Target, a ribonuclease inhibitor-like protein (isoform X3, Boreoeutheria; possibly a single domain): MGLKLLCEGLKQPDCHLKDLALWTCHLSGACCQDLCNALYTNEHLRDLDFSDNALGDEGMRVLCEGLKCPCCKLQTLWLAECHLTDACCGALASVLNRDENLTLLDLSGNDLKDFGVQMLCDALIHPICKLQTFYLDTDPSREDAFRKMEVLKMSKPGICCLRECLI

Starting design, an 84-residue minibinder: GNEPEYVLVISELRPDGTRPPLLFSRIPADELELVKADVERWRERFGDDPDSPFNPKHHEAEFMSYEEFVRRLGKGEVDRIFGR

This is the structural model for those sequences.
């Protein structure tokens, strides 16, 4: 499925869609440029579920450019099982350092290690970040990441970080 | 919280007669007519392109109540789609 023309619809000033779930679309990172371009003009989209699509780190970096746009008012972003690693966490941290709208970010089912988790937790502590729910797979054997998550909870005591069954 | 009252489903129309869903959007009750108008405008602007999800020769856009959506797919499948 090509997202280009869907994204042209999202760019229209009369677009009223607020919620978009892309189900089993077999999307790749190549579609992220079209979505990024739509995020530059769409002020209405609030919830985007892109889970279980192979975005990859490069696709995520491209998407992050759109997420940084002041027009983007996205509140929830679901990116479970999107083939992400530590390599995209710098771009994600840059979004989190600027964004005042996201309240939920789901990164479960990706391959984030201690370094990436540390970068994201450091970004989440900044007072600009309004995230209330941050899903991440926590492996107890990753002691540094686990401790960084504990520091985050002390700094933002209302944040929910526990991965629960999503079904 | 506020539950959606309607769902937009865009499905692929395959030659074998199957209609797999590709896209779902939850719509508050007071926005149904606005979103219907969006879809009609996008069909007019983009509906002739064979790759377009708004081309009625290859895709179907359907609006249904949330209750009917649950009846057709079953609660378990709807919960899987919307991550509840």
């Amino acid at each position: 499925m090509g997202l280009k023309l869907l994204c042209e619809g999202l760019k229209q000033p009369d677009c009223h869609l607020k919620d978009l779930a892309l189900w089993t679309c077999h999307l790749s990172g190549a579609c992220c440029q079209d979505l990024c371009n739509a995020l530059y003009t769409n002020e209405h989209l609030r919830d985007l579920d892109f889970s279980d699509n192979a975005l990859g780190d490069e696709g995520m970096r491209v998407l992050c450019e759109g997420l940084k746009c002041p027009c983007c008012k996205l509140q929830t972003l679901w990116l479970a099982e999107c083939h992400l690693t530590d390599a995209c966490c710098g771009a994600l941290a840059s979004v989190l350092n600027r964004d005042e709208n996201l309240t939920l970010l789901d990164l479960s089912g990706n391959d984030l290690k201690d370094f990436g988790v540390q970068m994201l937790c450091d970004a989440l502590i900044h007072p600009i970040c309004k995230l209330q729910t941050f899903y991440l797979d926590t492996d107890p054997s990753r002691e540094d990441a686990f401790r960084k998550m504990e520091v985050l909870k002390m700094s933002k005591p209302g944040i929910c970080c526990l991965r629960e069954c999503l079904i | 919280g506020n539950e959606p009252e309607y769902v937009l489903v865009i499905s692929e129309l395959r030659p074998d007669g199957t209609r797999p869903p590709l896209l779902f959007s939850r719509i508050p009750a007071d926005e149904l007519e606005l979103v219907k108008a969006d879809v009609e405008r996008w069909r007019e602007r983009f509906g002739d392109d064979p790759d377009s999800p708004f081309n009625p020769k290859h895709h179907e856009a359907e609006f249904m109540s949330y209750e009917e959506f649950v009846r057709r797919l079953g609660k378990g499948e709807v919960d899987r789609i919307f991550g509840r």

The site on the target runs from M1 along a helix carrying L5, L6, E8 and G9, through a loop spanning Q12 to K18, to the strand D19–A21 and the exposed W23. The target's D47, D49 and W78 lie on neighbouring strands. All structures and binding effects described here are predictions, and nothing has been measured.

In the starting design, binder strand 2 (L22–R26) pairs with the target's strand through backbone hydrogen bonds. Binder helix 1 lies along the target's loop, the binder loop after it covers the target's L5 and L6, and helix 3 rests against the target's W23. Each trial edits the binder and is compared with the current lead, initially the starting design.

Trial 1 makes R26A, which is predicted to be tolerated. R26, on strand 2, forms salt bridges with the target's D19 and D47. Alanine gives these up and keeps only the packing against D19, which suggests that the charge pairing adds little here. The edit is not kept.

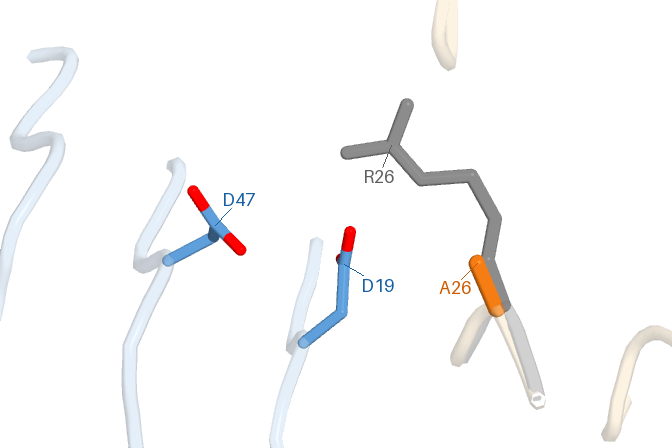
R26A beside the target's D19 and D47, with the old side chain gray, the new one orange and target residues blue. Dashes in these pictures mark polar contacts in a single prediction; some don't hold up in repeat predictions, and the text doesn't count them.

Trial 2 combines F24L, R26P and F46D, and the modelled interaction gets weaker. In the current lead, F24 hydrogen-bonds through its backbone to the target's A21 and packs on W23, while F46 in helix 1 lies against the target's E8. The variant cannot be placed reliably, so its contacts are unknown. Proline lacks a backbone NH and may distort the paired strand, and aspartate could repel E8, but no edit is isolated.

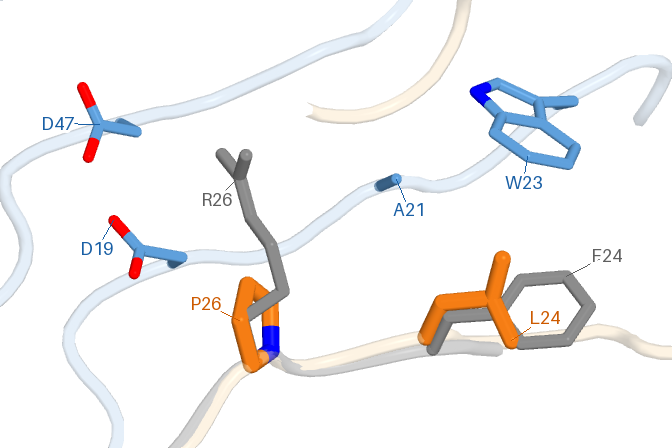
F24L and R26P, with the target's D19, A21, W23 and D47.

With F24L, R26P and E31Q, trial 3 is far less likely to bind, by the model. Glutamine removes the charge that lets E31, in helix 1, form a salt bridge with the target's K18. Again the binding geometry is uncertain. The two strand edits shared with trial 2 are natural suspects, and losing the K18 pairing may add to the cost.

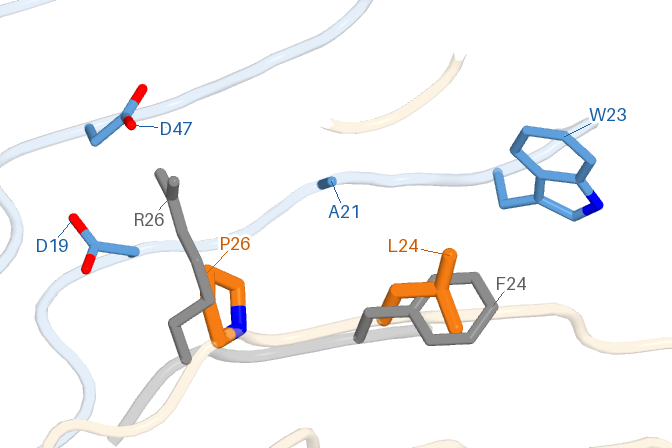
F24L and R26P near the target's D19, A21, W23 and D47.

R80I, in trial 4, leaves the modelled interaction about the same. R80 in helix 3 only grazes the target's W23, and isoleucine makes no lasting contact. Binder V35 also loses its packing on the target's L17. Position 80 appears peripheral, and the current lead stands.

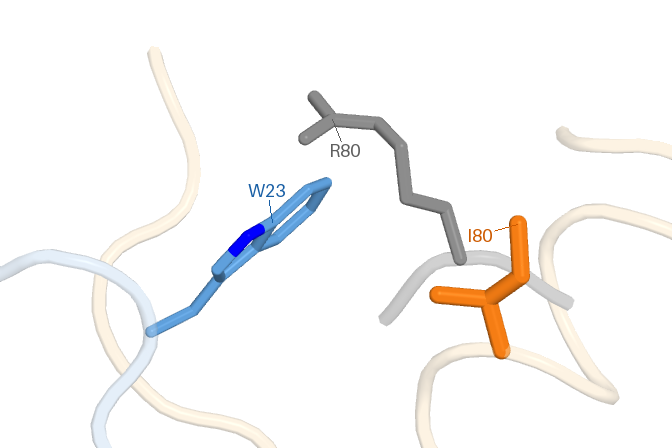
R80I next to the target's W23.

Trial 5, L34R, is predicted to be damaging. L34 in helix 1 packs on the target's H16, and with arginine no dependable complex emerges. As a lone edit, this implicates position 34 directly. A long, charged side chain probably covers the histidine ring less well than leucine, and may also be unwelcome near the target's K18.

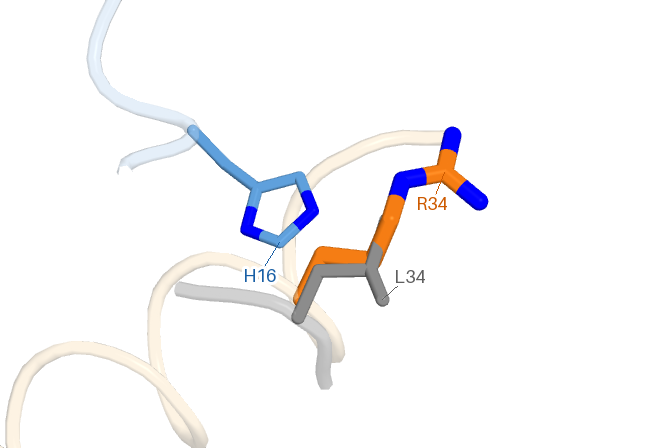
L34R and the target's H16.

Trial 6 tries R26K, and the design is about as likely to bind, by the model. Lysine keeps the positive charge, yet like alanine it packs on the target's D19 without the salt bridges to D19 and D47. The current lead is unchanged.

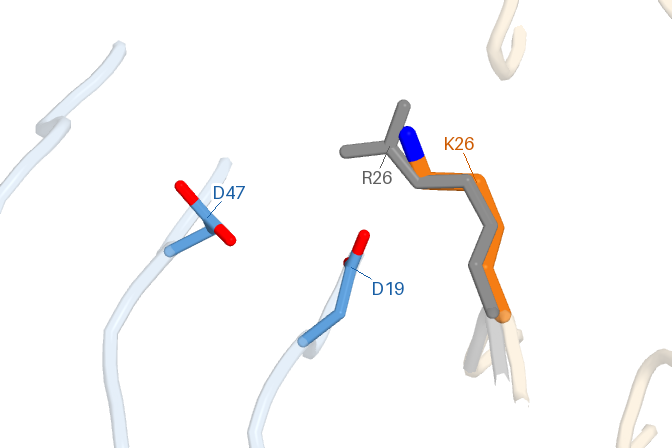
R26K with the target's D19 and D47.

The modelled interaction gets weaker in trial 7, which makes F24Y, W42Y and I81V. In the current lead, W42 of helix 1 lies across the target's G9, C15 and L17, while F24 and I81 both pack on the target's W23. Tyrosine covers less surface than tryptophan and valine less than isoleucine, so both patches may loosen. The variant has no trustworthy placement to show which edit matters.

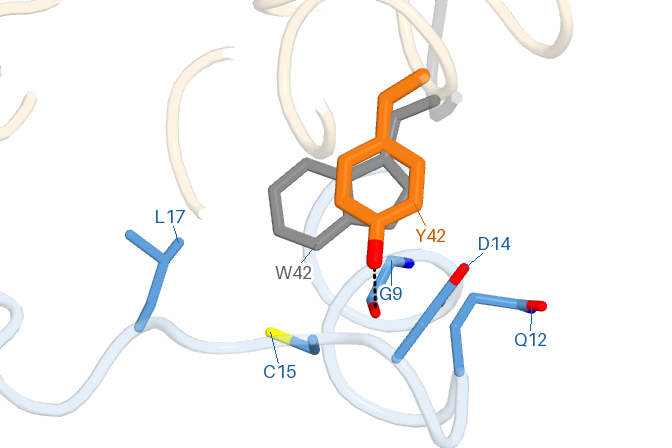
W42Y among the target's G9, Q12, D14, C15 and L17.

Trial 8 brings P21I, P53L and E77V, a set predicted to be tolerated. Position 21, just before strand 2, still only brushes the target's W23, and now T24 as well. L53 packs on the target's L6 as the proline does, and V77 keeps the glutamate's contact with W23. Binder R84 gains a salt bridge with the target's D49. The added hydrophobic side chains mostly reproduce existing contacts and are not retained.

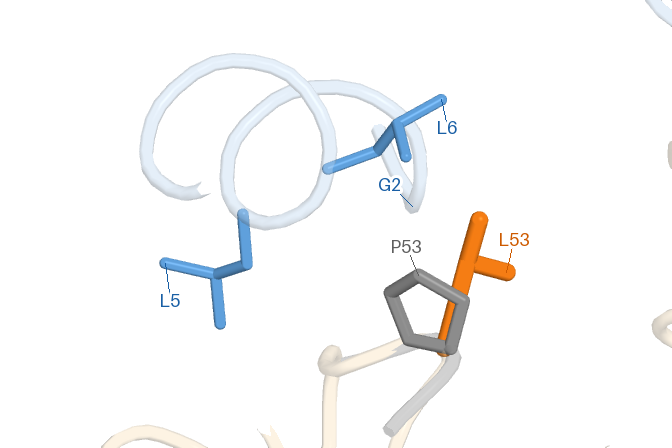
P53L by the target's G2, L5 and L6.

E5K, F24H and S65T, in trial 9, make little difference to the modelled interaction. Positions 5 and 65, on strands 1 and 3, have no steady contact with the target before or after. H24 keeps the backbone bond to the target's A21 but loses the packing on W23, so that packing seems dispensable in this setting. None of these edits enters the current lead.

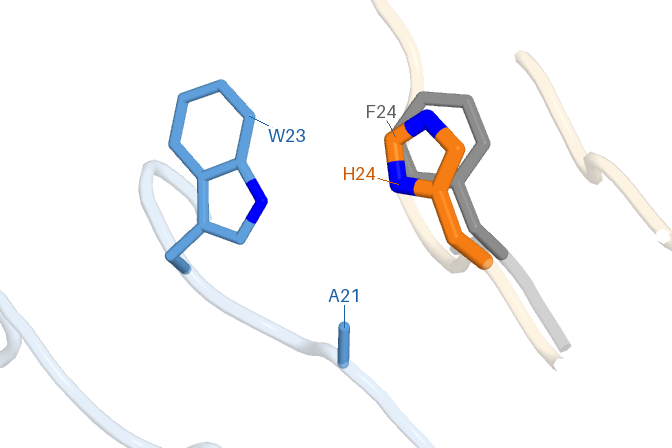
F24H with the target's A21 and W23.

Trial 10 makes L22I, F24M and R41Q, and is also predicted to be tolerated. I22 still packs on the target's M1 but loses the backbone bond to W23. M24 preserves both the A21 bond and the W23 packing, so position 24 need not be aromatic. In helix 1, Q41 trades a salt bridge with the target's D14 for a faint touch, at no evident net cost. The current lead stays.

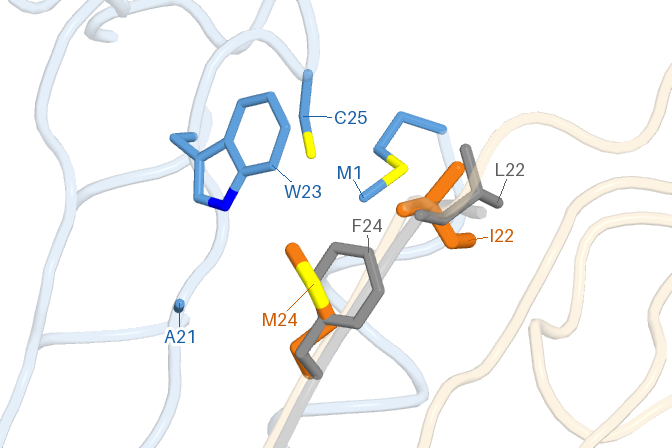
F24M and L22I, with the target's M1, A21, W23 and C25.

L34I, R41Y and R80E make trial 11 far less likely to bind, by the model, and leave its position on the target unresolved. The edits alter the side chains facing the target's H16, D14 and W23, respectively. Positions 41 and 80 have each accepted another residue, whereas 34 has not, which casts suspicion on the β-branched isoleucine in helix 1. A bulky tyrosine or a reversed charge could still be responsible.

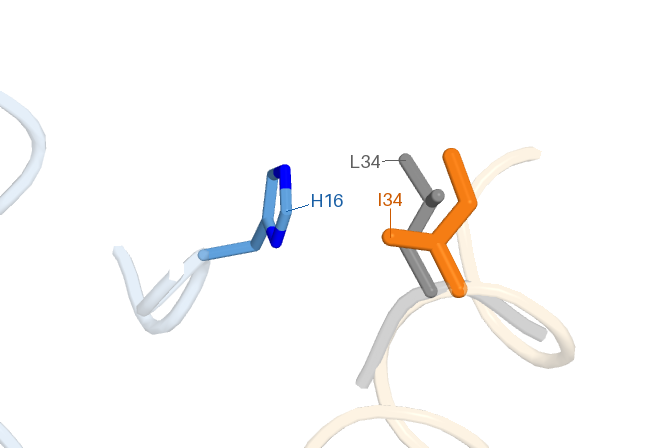
L34I beside the target's H16.

Trial 12, with L8V, R45V and R80Y, is predicted to be severely damaging. In the current lead, L8 on strand 1 lightly touches the target's L17, R45 hydrogen-bonds to the target's Q12, and R80 skims W23. Valine cannot make that side-chain bond and suits a helix poorly, while shortening L8 may disturb the binder's own packing. With no credible model of the complex, these remain possibilities.

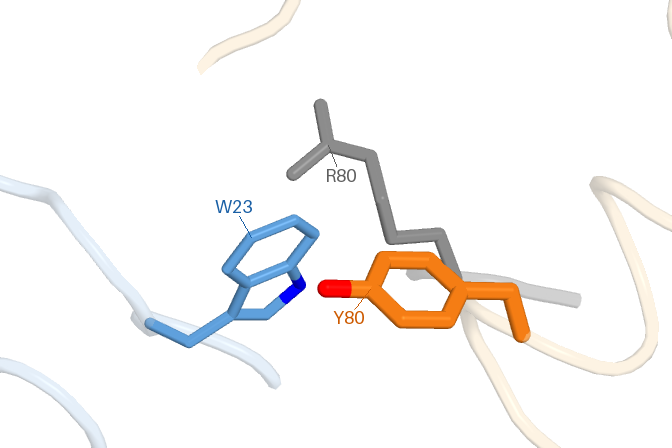
R80Y near the target's W23.

After F54Y in trial 13, the modelled interaction is essentially unchanged. This loop residue packs on the target's L6 with either ring, so there appears to be room for the hydroxyl. Binder R84 again picks up a salt bridge with the target's D49. The edit is left out.

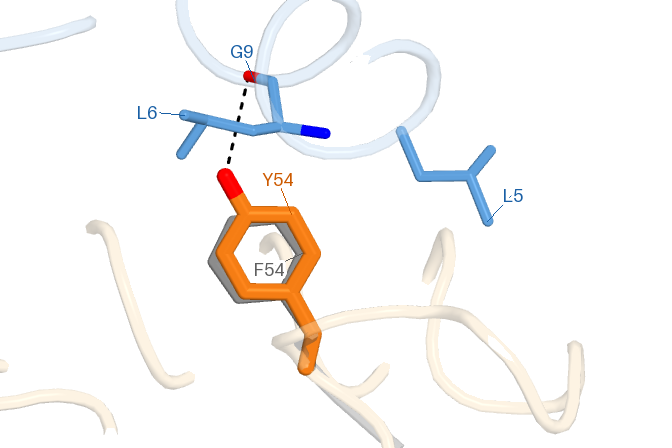
F54Y with the target's L5, L6 and G9.

Trial 14 pairs E31D with D49E and is predicted to be advantageous. The shorter D31 keeps the salt bridge to the target's K18 while losing the packing against it, and binder E49 packs on the target's L5 as the aspartate does. The contacts do not explain the gain, and neither edit can be credited alone. Both are carried into the current lead.

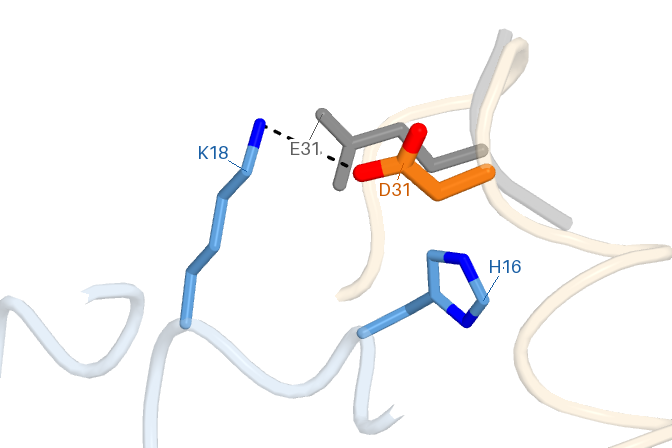
E31D with the target's H16 and K18.

For F24I, F54V and R84N, in trial 15, the modelled interaction gets much weaker. In the current lead, F24 bonds to and packs on the target's A21, F54 covers L6, and the terminal R84 sits near the like-charged R163 of the target. The variant's arrangement is too uncertain to read. Valine may be too small to cover L6, and isoleucine may fit position 24 poorly: every variant with leucine or isoleucine there fares worse, though always with other edits present.

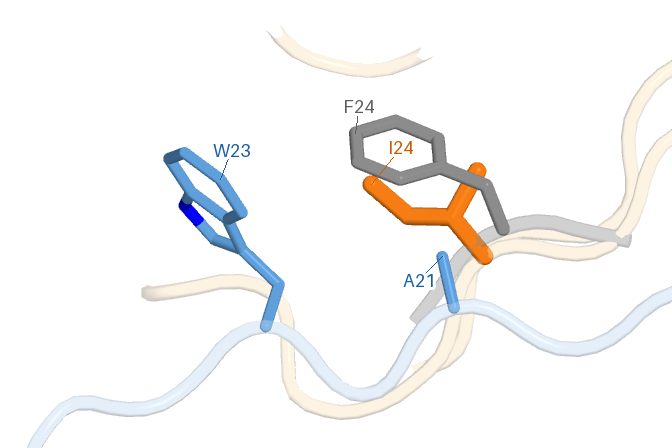
F24I with the target's A21 and W23.

Trial 16 tests E5K alone, and it is predicted to be tolerated. Neither side chain at this strand 1 position makes a steady contact with the target, consistent with trial 9. The current lead keeps its glutamate.

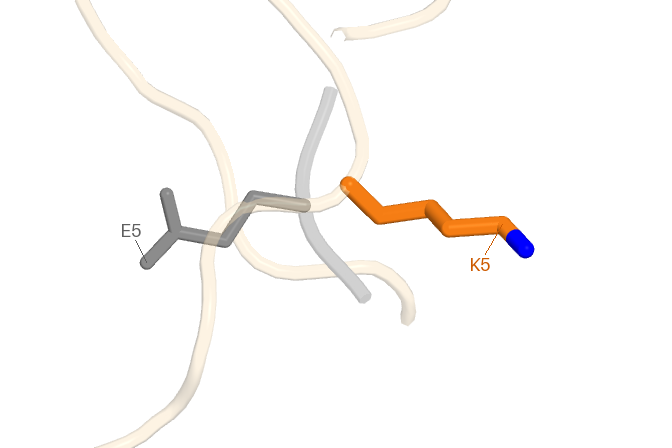
E5K, with no target residue close enough to be drawn.

Trial 17 combines E5K, P28K and F69A, and the design is far more likely to bind, by the model. None of these positions, in strand 1, the loop after strand 2 and helix 2, contacts the target steadily before or after. The change appears at binder R84, which gains a salt bridge with the target's D19 and packs on the target's W23 and D49. Removing the bulky F69 or the rigid P28 may let the C-terminal end settle differently, and the added lysines may suit the acidic patch. Since E5K does little alone, the other edits or the combination probably account for the gain. This becomes the current lead.

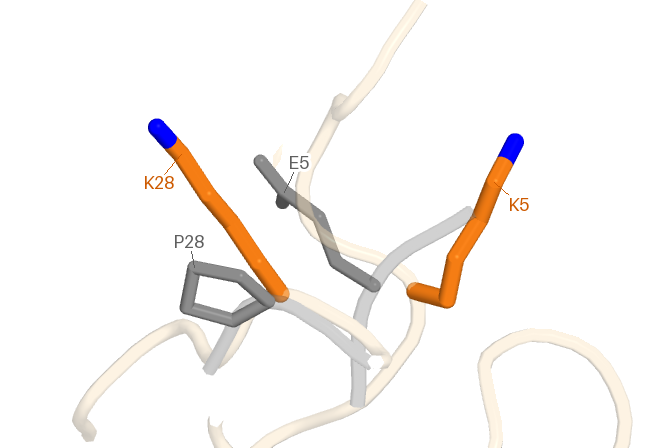
E5K and P28K, neither with a target residue near enough to show.

Trial 18 makes R26K in this background, and the modelled interaction gets stronger. K26 keeps the backbone hydrogen bond and packing with the target's D19 but drops the salt bridges to D19 and D47. Binder R84 loses its own bridge to D47. The lost contacts do not explain the improvement. The same edit is neutral in trial 6, so perhaps lysine helps only once R84 occupies the acidic patch, where two arginines could crowd each other. The edit is kept.

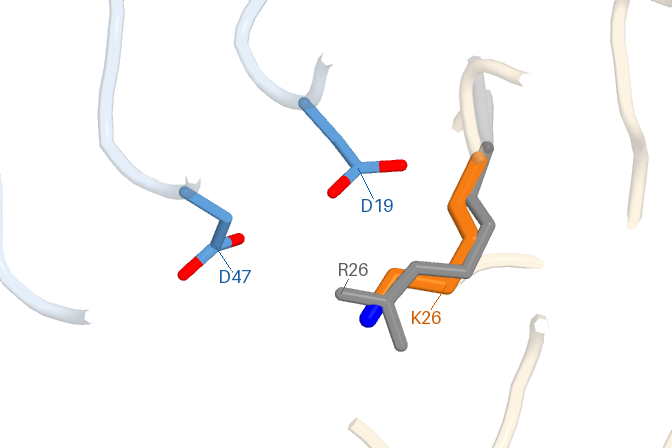
R26K alongside the target's D19 and D47.

The best design carries E5K, R26K, P28K, E31D, D49E and F69A. It is far more likely to bind than the start, by the model, and its predicted interface is confident.

Final design: GNEPKYVLVISELRPDGTRPPLLFSKIKADDLELVKADVERWRERFGDEPDSPFNPKHHEAEFMSYEEAVRRLGKGEVDRIFGR

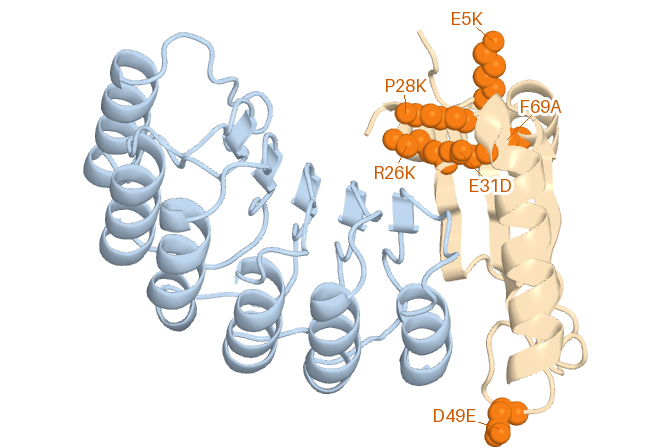
The final complex, with the target pale blue, the binder pale orange and the side chains that differ from the start as orange spheres.

Against this target, the predictions favor a binder strand that pairs with the target's D19–A21, with L23 packing on the target's L6, L20 and L22. Binder position 24 accepts phenylalanine, methionine or histidine, and lysine is preferred at 26 in the final context. Along helix 1, they favor an acid at 31 for the target's K18, leucine at 34 for H16, tryptophan at 42 over G9, C15 and L17, and a hydrogen-bonding R45 for Q12. D38 also bonds to the target's H16, although, like L23, it is never varied. An aromatic ring at 54 covers the target's L6. R80 and I81 lie against the target's W23, and R84 pairs with the target's D19 and D49 while packing on W23 and W78.

The clearest thing to avoid is arginine at 34. Proline at 26, leucine or isoleucine at 24, and smaller side chains at 42, 45 or 54 are also suspect, though only from combined edits. Extra salt bridges do not guarantee stronger predicted binding, and positions away from the interface deserve attention, since the largest predicted gain comes from edits with no steady target contact.